# Mutating a nanobody against an Hpt domain-containing protein

The target, an Hpt domain-containing protein from Flavobacteriaceae: MSYNLDKLNELSGGDKDFNVSIIEVFLAETPADMDQLEEAVEAKDYEKIYQHAHKIKPNADLLGMNEALEAVLTIEGHARGDQDIASIVSLTSKVREELDKAYPYFRDYIQ

The starting nanobody, numbered sequentially along its chain: EVQLVESGGGLVQAGGSLRLSCVASGIFNEDFIHAWYRQPPGNERDWVATIRGSRTTYADSVKGRFTVSRDNAKNTLYLQMNSLEPEDTATYYCWDEEKSIWGQGTLVTVSS

Co-folded model of the target and the binder:
Amino acid sequence: MSYNLDKLNELSGGDKDFNVSIIEVFLAETPADMDQLEEAVEAKDYEKIYQHAHKIKPNADLLGMNEALEAVLTIEGHARGDQDIASIVSLTSKVREELDKAYPYFRDYIQ
Amino acid sequence: EVQLVESGGGLVQAGGSLRLSCVASGIFNEDFIHAWYRQPPGNERDWVATIRGSRTTYADSVKGRFTVSRDNAKNTLYLQMNSLEPEDTATYYCWDEEKSIWGQGTLVTVSS
């Protein structure tokens, strides 16, 4: 299955070089952002949990990773709200799973 | 409470230039998209330009004439509009992806 890029295309007019540059940022930076999110969750550092989930959010949104987007939005809410660590741990695993599925797809997309 | 305020619109003759500003009441996060749109009188709102970090892209109708930029120290987004044409007459809006908010708009009128 492909990811829906309608949002990215709306904001780029379908500019392929721009779209590729957005995907390149995702592939280059998001793996480290995901590692940092997991480290923050392990440390129960709720402000860092928020910041790293927040950093991942625009890429998930622009590239149509809807389940990852929903998970990071919920993590943000918990991190600055009730700090429900059990939910944050479960949702963080979901984000990792969804990103891992997306990486090979987008790597092929920009070849 | 977070607001975007556009300014710099006005009446200009064809061939002229204007620079629009969009000032945020909070910090612009360059990891997120910021964009300019415009709504010509009696028409739908059209996408004009997008910036994320140092990356920019433009609608075909403005490419080569308009430049979007951001000054993070001033929390300000700019749209430099050169070689203006009557067809550029519109209310111009800025949009912030992070907060999902629009500015109030600034009117640009290009006379022949």

All structures and binding changes here were predicted by a computational model, and none was measured.

## Trial 1: Arginine in place of Gly53

Gly53, in the binder's CDR2, had no steady contact with the target. With arginine swapped in, the nanobody ended up a stronger predicted binder and became the current lead.

Arg53 formed a salt bridge with the target's Glu29, which glycine, lacking a side chain, could not offer. That attraction apparently outweighed the like charge of the target's nearby Lys55.

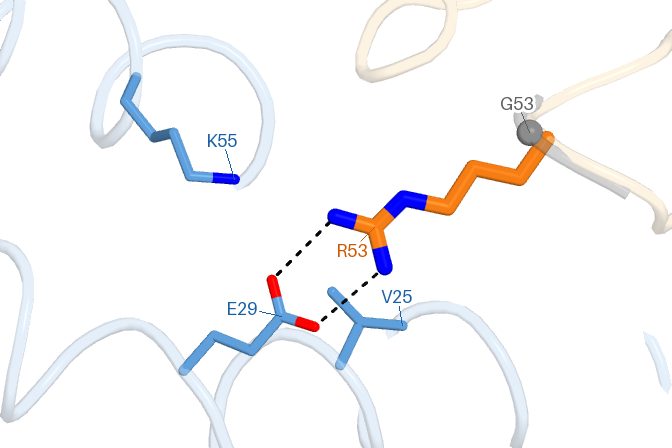
Arginine in place of Gly53 near target Val25, Glu29 and Lys55, with the old residue gray, the new one orange and the target blue. Throughout, dashed lines are the polar contacts of just the one model drawn; the text follows the consensus of the predictions, so the two can differ.

## Trial 2: Valine in place of Asp31, serine in place of Arg55, tryptophan in place of Glu98

In CDR1, Asp31 grazed the target's Lys55 and Pro58. Arg55 in CDR2 rested on target Phe18 and Ser21, and Glu98 in CDR3 hydrogen-bonded to target His54. Calculations indicated that the mutations strongly disfavored complex formation, so the current lead stood.

The model could not place this variant reliably. Trading polar contacts for hydrophobic groups may have hurt, but no single mutation could be blamed.

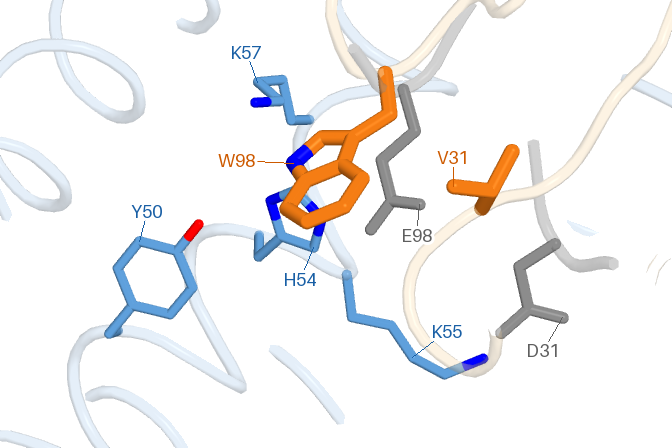
Tryptophan in place of Glu98 and valine in place of Asp31, overlaid near target Tyr50, His54, Lys55 and Lys57.

## Trial 3: Aspartate in place of Glu98

The binder's Glu98 both packed against and hydrogen-bonded to the target's His54. For aspartate, the model expected binding to hold, and the lead kept its glutamate.

The shorter acid preserved the hydrogen bond without the packing, suggesting that the packing contributed little.

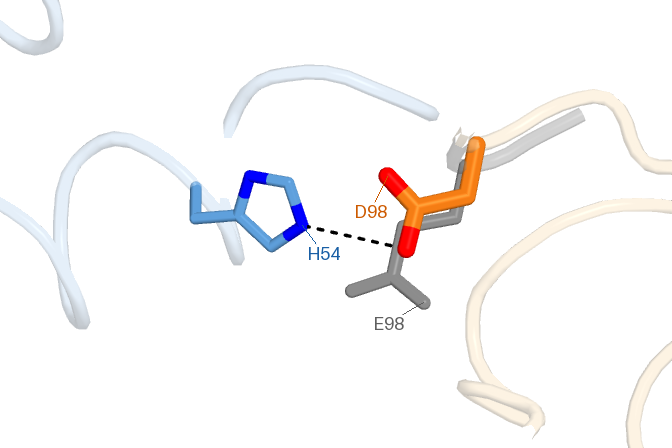
Aspartate in place of Glu98 beside target His54.

## Trial 4: Histidine in place of Thr57

Thr57, in CDR2, nestled among the target's Ser12, Asp15 and Phe18, hydrogen-bonding to Asp15 and the Ser12 backbone. The predicted verdict on histidine was far worse, and it was discarded.

No dependable binding orientation emerged. An imidazole ring was probably too bulky for the space threonine occupied.

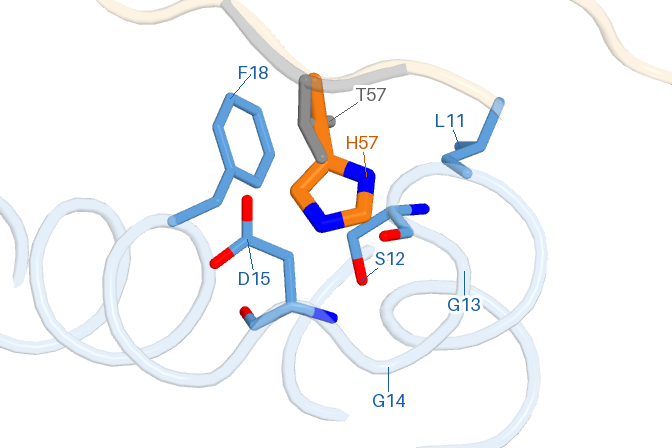
Histidine in place of Thr57, overlaid near target Leu11, Ser12, Asp15 and Phe18.

## Trial 5: Threonine in place of Phe32, leucine in place of Thr50, leucine in place of Glu97

Phe32 in CDR1 lay against the target's His54 and Pro58. Thr50 in CDR2 touched target Phe18 and hydrogen-bonded to the Leu11 backbone, while Glu97 in CDR3 sat near the similarly charged target Asp61. What followed these changes was a large impairment of predicted binding, leaving the current lead in place.

Thr32 only brushed Pro58, and Leu97 met target Leu62. Leu50 packed against Leu11, Ser12 and Phe18 but lacked the hydrogen bond, and the binder's Ile33 and Trp47 lost their packing on Leu11. The new hydrophobic contacts seemingly could not repay these losses.

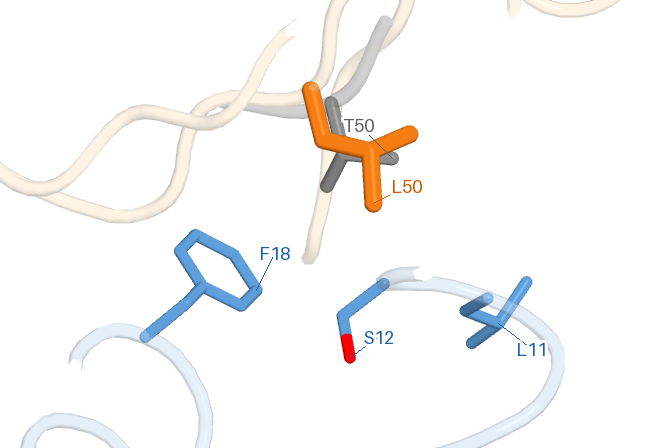
Leucine in place of Thr50 beside target Leu11, Ser12 and Phe18.

## Trial 6: Proline in place of Glu30, asparagine in place of Arg55, aspartate in place of Glu98

Glu30 in CDR1 had no steady partner, Arg55 lay on the target's Phe18 and Ser21, and Glu98 engaged its His54. These swaps yielded a weaker predicted binder and were not kept.

Pro30 made no lasting contact, Asn55 retained only Phe18, and Asp98 kept the hydrogen bond. Since aspartate alone had been neutral, suspicion fell on the other mutations. Proline may have constrained CDR1 unfavorably.

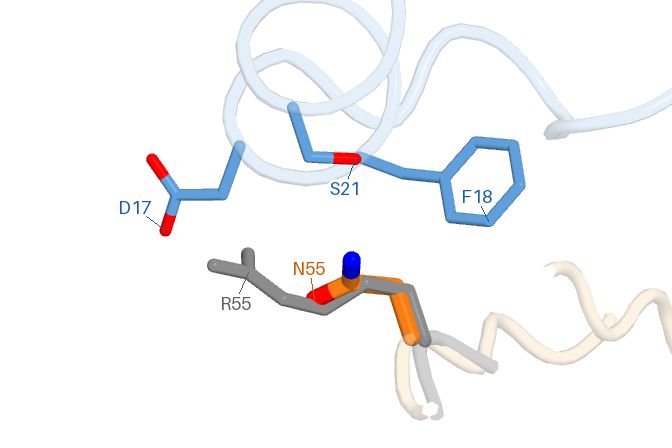
Asparagine in place of Arg55 near target Asp17, Phe18 and Ser21.

## Trial 7: Glutamine in place of Arg53, methionine in place of Trp95, tyrosine in place of Glu97

Arg53 paired with the target's Glu29, Trp95 in CDR3 packed against its Leu11, and Glu97 lay near its Asp61. By calculation, the mutations heavily disfavored the complex, and the current lead remained.

The variant's position on the target was uncertain. Removing both the salt bridge and a broad aromatic surface was a plausible cause, though tyrosine could also have contributed.

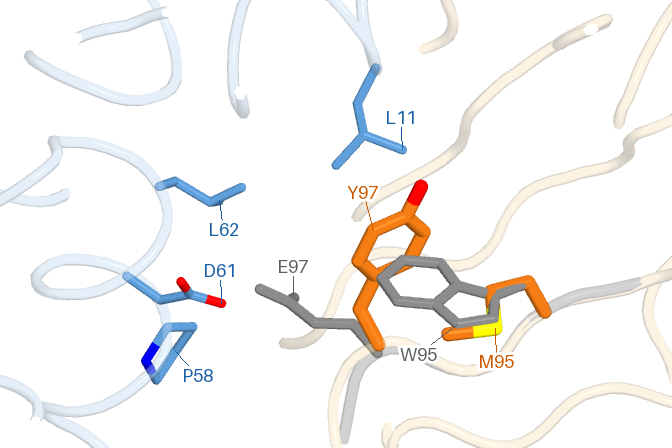
Tyrosine in place of Glu97 and methionine in place of Trp95, overlaid near target Leu11, Pro58, Asp61 and Leu62.

## Trial 8: Asparagine in place of Asp31, tyrosine in place of Phe32, leucine in place of Thr56

Asp31 skimmed the target's Lys55 and Pro58, Phe32 covered His54 and Pro58, and Thr56 in CDR2 lightly touched Asp15 and Phe18. The model expected binding to fall steeply with these mutations, so none was retained.

Asn31 packed against Lys55, and Tyr32 kept the ring contacts while adding a hydrogen bond to the His54 backbone. The binder's Ile33 gained Phe18, whereas Leu56 had no steady partner. These contacts did not explain the decline.

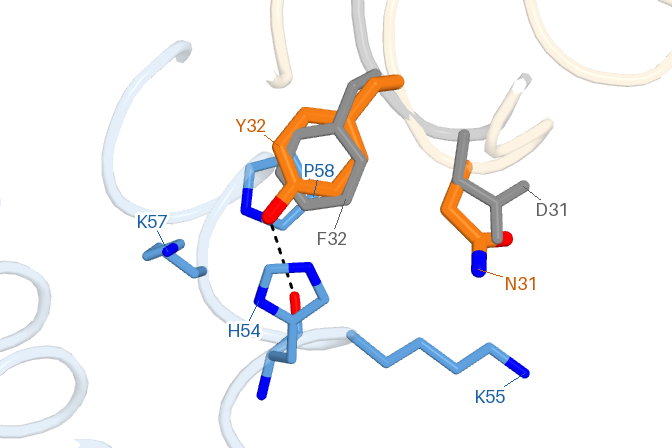
Tyrosine in place of Phe32 and asparagine in place of Asp31 near target His54, Lys55, Lys57 and Pro58.

## Trial 9: Aspartate in place of Thr57

The binder's Thr57 hydrogen-bonded to the target's Asp15 and Ser12 backbone, beside Phe18. The model's call on aspartate was far worse, and threonine stayed.

The nanobody shifted, leaving Asp57 just grazing target Ser21. Its Phe32 and Trp47 found new partners, but Ile33 lost target Leu11 and Leu62. Repulsion between the new carboxylate and Asp15 probably drove the movement.

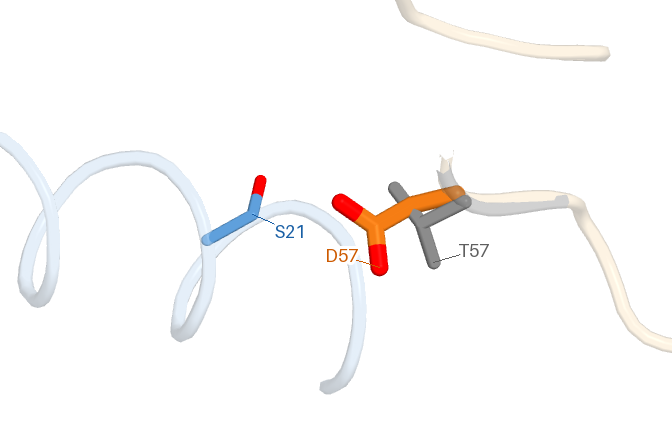
Aspartate in place of Thr57 near target Ser21, with the two binders superimposed.

## Trial 10: Tyrosine in place of Asp31, threonine in place of Arg52, serine in place of Thr57

Asp31 brushed the target's Lys55 and Pro58, Arg52 in CDR2 leaned on Ile22, and Thr57 sat among Ser12, Asp15 and Phe18. Changing them severely impaired predicted binding, and the current lead was unchanged.

Tyr31 packed against target Glu29, and Thr52 against Phe18 and Ile22. Ser57 lost Asp15 and moved its backbone hydrogen bond from Ser12 to Leu11. Tyrosine may have disturbed the neighborhood of the Arg53 salt bridge, but the effects could not be separated.

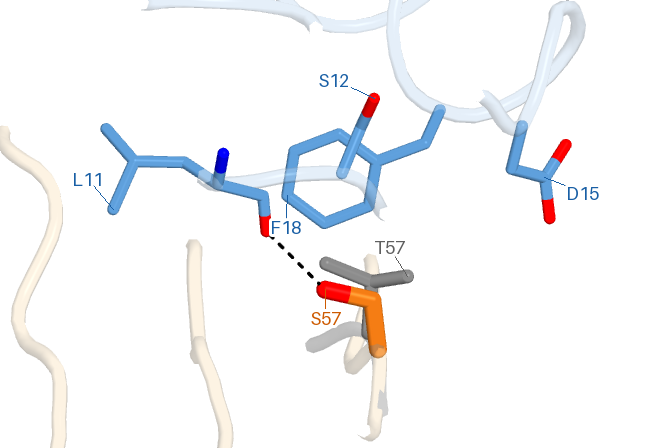
Serine in place of Thr57 near target Leu11, Ser12, Asp15 and Phe18.

## Trial 11: Glutamate in place of Arg52, histidine in place of Arg55, proline in place of Thr56

Arg52 contacted the target's Ile22, Arg55 its Phe18 and Ser21, and Thr56 the fringes of Asp15 and Phe18. With these swaps, the nanobody ended up a much weaker predicted binder and was set aside.

The model settled on no convincing complex. Glutamate may have suited the hydrophobic surface poorly, or proline may have distorted CDR2.

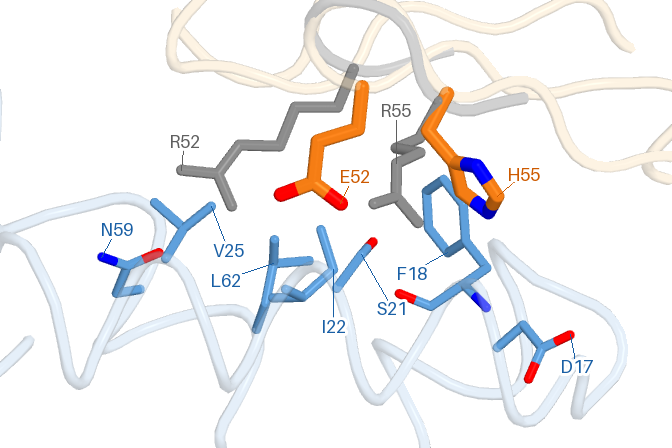
Glutamate in place of Arg52 and histidine in place of Arg55, overlaid near target Phe18, Ser21, Ile22 and Val25.

## Trial 12: Glutamate in place of Phe32, phenylalanine in place of Ile33, tryptophan in place of Thr57

Phe32 lay on the target's His54 and Pro58, its CDR1 neighbor Ile33 on Leu11 and Leu62, and Thr57 among Ser12, Asp15 and Phe18. Calculations showed the mutations strongly disfavoring complex formation, so the lead stood.

The binder moved. Glu32 scarcely reached His54, Phe33 met target Ile22, Pro58 and Leu62, and Trp57 landed on Ser21 and Val25. Arg52 gained a salt bridge to Glu29, but framework Trp47 lost its hold on Leu11 and Gly13. The larger rings probably could not fit the original arrangement.

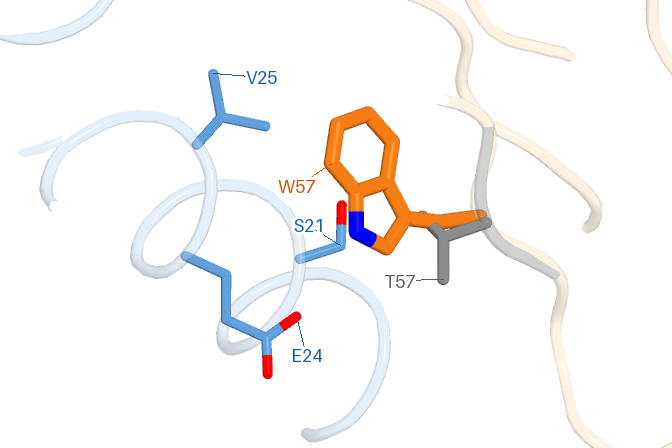
Tryptophan in place of Thr57 near target Ser21, Glu24 and Val25, with the two binders superimposed.

## Trial 13: Glutamate in place of Ser54, alanine in place of Thr57, aspartate in place of Glu98

Ser54 in CDR2 had no steady contact. Thr57 hydrogen-bonded to the target's Ser12 and Asp15, and Glu98 to its His54. The model expected binding to hold with these mutations, and the current lead was retained.

Glu54 found no partner, and Asp98 again bonded to His54. Ala57 still packed against Ser12 and Phe18 without threonine's hydrogen bonds, suggesting that a compact, uncharged side chain mattered more than those bonds.

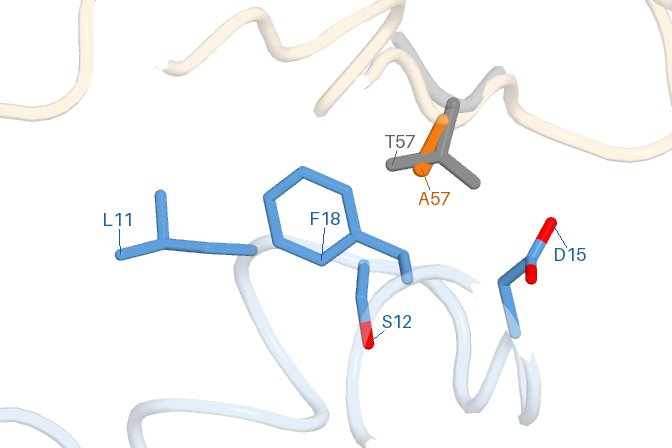
Alanine in place of Thr57 near target Leu11, Ser12, Asp15 and Phe18.

## Trial 14: Phenylalanine in place of Arg52, asparagine in place of Arg55, tyrosine in place of Lys99

Arg52 touched the target's Ile22, Arg55 touched Phe18 and Ser21, and Lys99 in CDR3 had no steady partner. The predicted verdict was better, and this variant became the current lead.

Phe52 spread across target Phe18, Ile22 and Val25. Asn55 kept Phe18, and Tyr99 grazed His54. The binder's Glu97 now lay against Pro58, away from the like charge of Asp61. Covering a hydrophobic patch with an aromatic ring was an attractive explanation, although none of these mutations was tested alone.

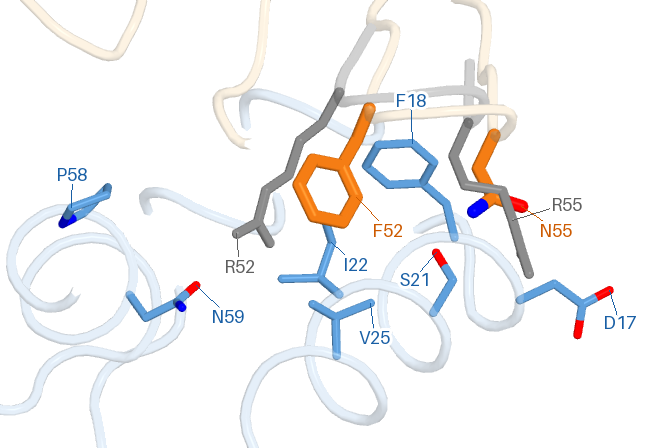
Phenylalanine in place of Arg52 and asparagine in place of Arg55 near target Phe18, Ser21, Ile22 and Val25.

## Trial 15: Proline in place of Glu30, alanine in place of Thr57, leucine in place of Glu97

In the current lead, Glu30 had no steady contact, Thr57 bonded to the target's Ser12 and Asp15, and Glu97 rested on its Pro58. The changes impaired predicted binding and were dropped.

Pro30 found no partner, Ala57 kept its packing on Ser12 and Phe18 but no hydrogen bonds, and Leu97 touched Pro58 and Leu62. Alanine had been tolerated in trial 13, so proline or leucine may have been responsible. Each had appeared in an earlier losing combination.

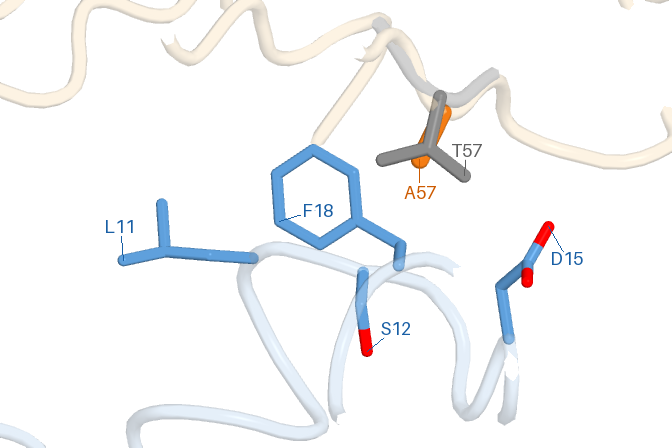
Alanine in place of Thr57 beside target Leu11, Ser12, Asp15 and Phe18.

## Trial 16: Valine in place of Ile33, methionine in place of Phe52, leucine in place of Glu97

Ile33 packed against the target's Leu11 and Ile22, Phe52 against Phe18, Ile22 and Val25, and Glu97 against Pro58. These swaps produced a far weaker predicted binder, and the current lead stayed.

Val33 only skimmed Ile22 and Leu62, Met52 exchanged Phe18 for Ser21, and Leu97 added Leu62. Thinner coverage of Leu11 and Phe18 probably contributed to the loss.

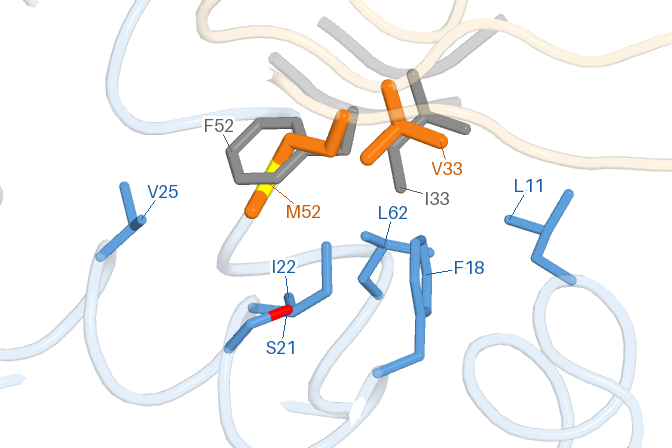
Methionine in place of Phe52 and valine in place of Ile33 near target Leu11, Phe18, Ile22 and Val25.

## The final design

The best design came from trial 14 and carried Phe52, Arg53, Asn55 and Tyr99. Its predicted binding was far better than that of the starting nanobody, and its interface was modelled with confidence.

Its sequence: EVQLVESGGGLVQAGGSLRLSCVASGIFNEDFIHAWYRQPPGNERDWVATIFRSNTTYADSVKGRFTVSRDNAKNTLYLQMNSLEPEDTATYYCWDEEYSIWGQGTLVTVSS

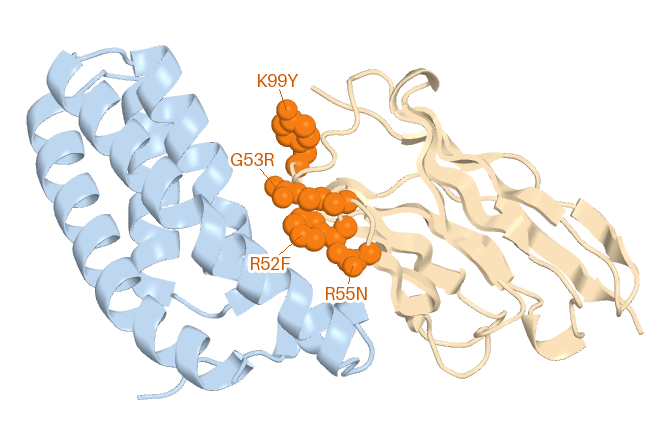
The final complex, with the target pale blue, the binder pale orange and the mutated side chains as orange spheres.

## What this target wants from a binder

The predictions favored close coverage of the target's hydrophobic Leu11, Phe18, Ile22 and Val25. The binder's Ile33, Tyr37, Trp47 and Trp95 gathered around Leu11, while aromatic Phe52 spanned the other three. Phe32 covered target Pro58.

Around this packing, the model favored arginine at binder position 53 to pair with target Glu29, and accepted either acid at 98 for target His54. Trp47 and Thr50 hydrogen-bonded to the Leu11 backbone, and Tyr37 to target Glu10. Position 57 appeared to need a small, uncharged residue, with threonine the safest choice.

The clearest things to avoid were bulk or negative charge at position 57, beside target Asp15. Variants that altered Phe32, Ile33, Thr50 or Trp95, or carried proline at 30 or leucine at 97, also fared worse in prediction, although those mutations were only tried in combination.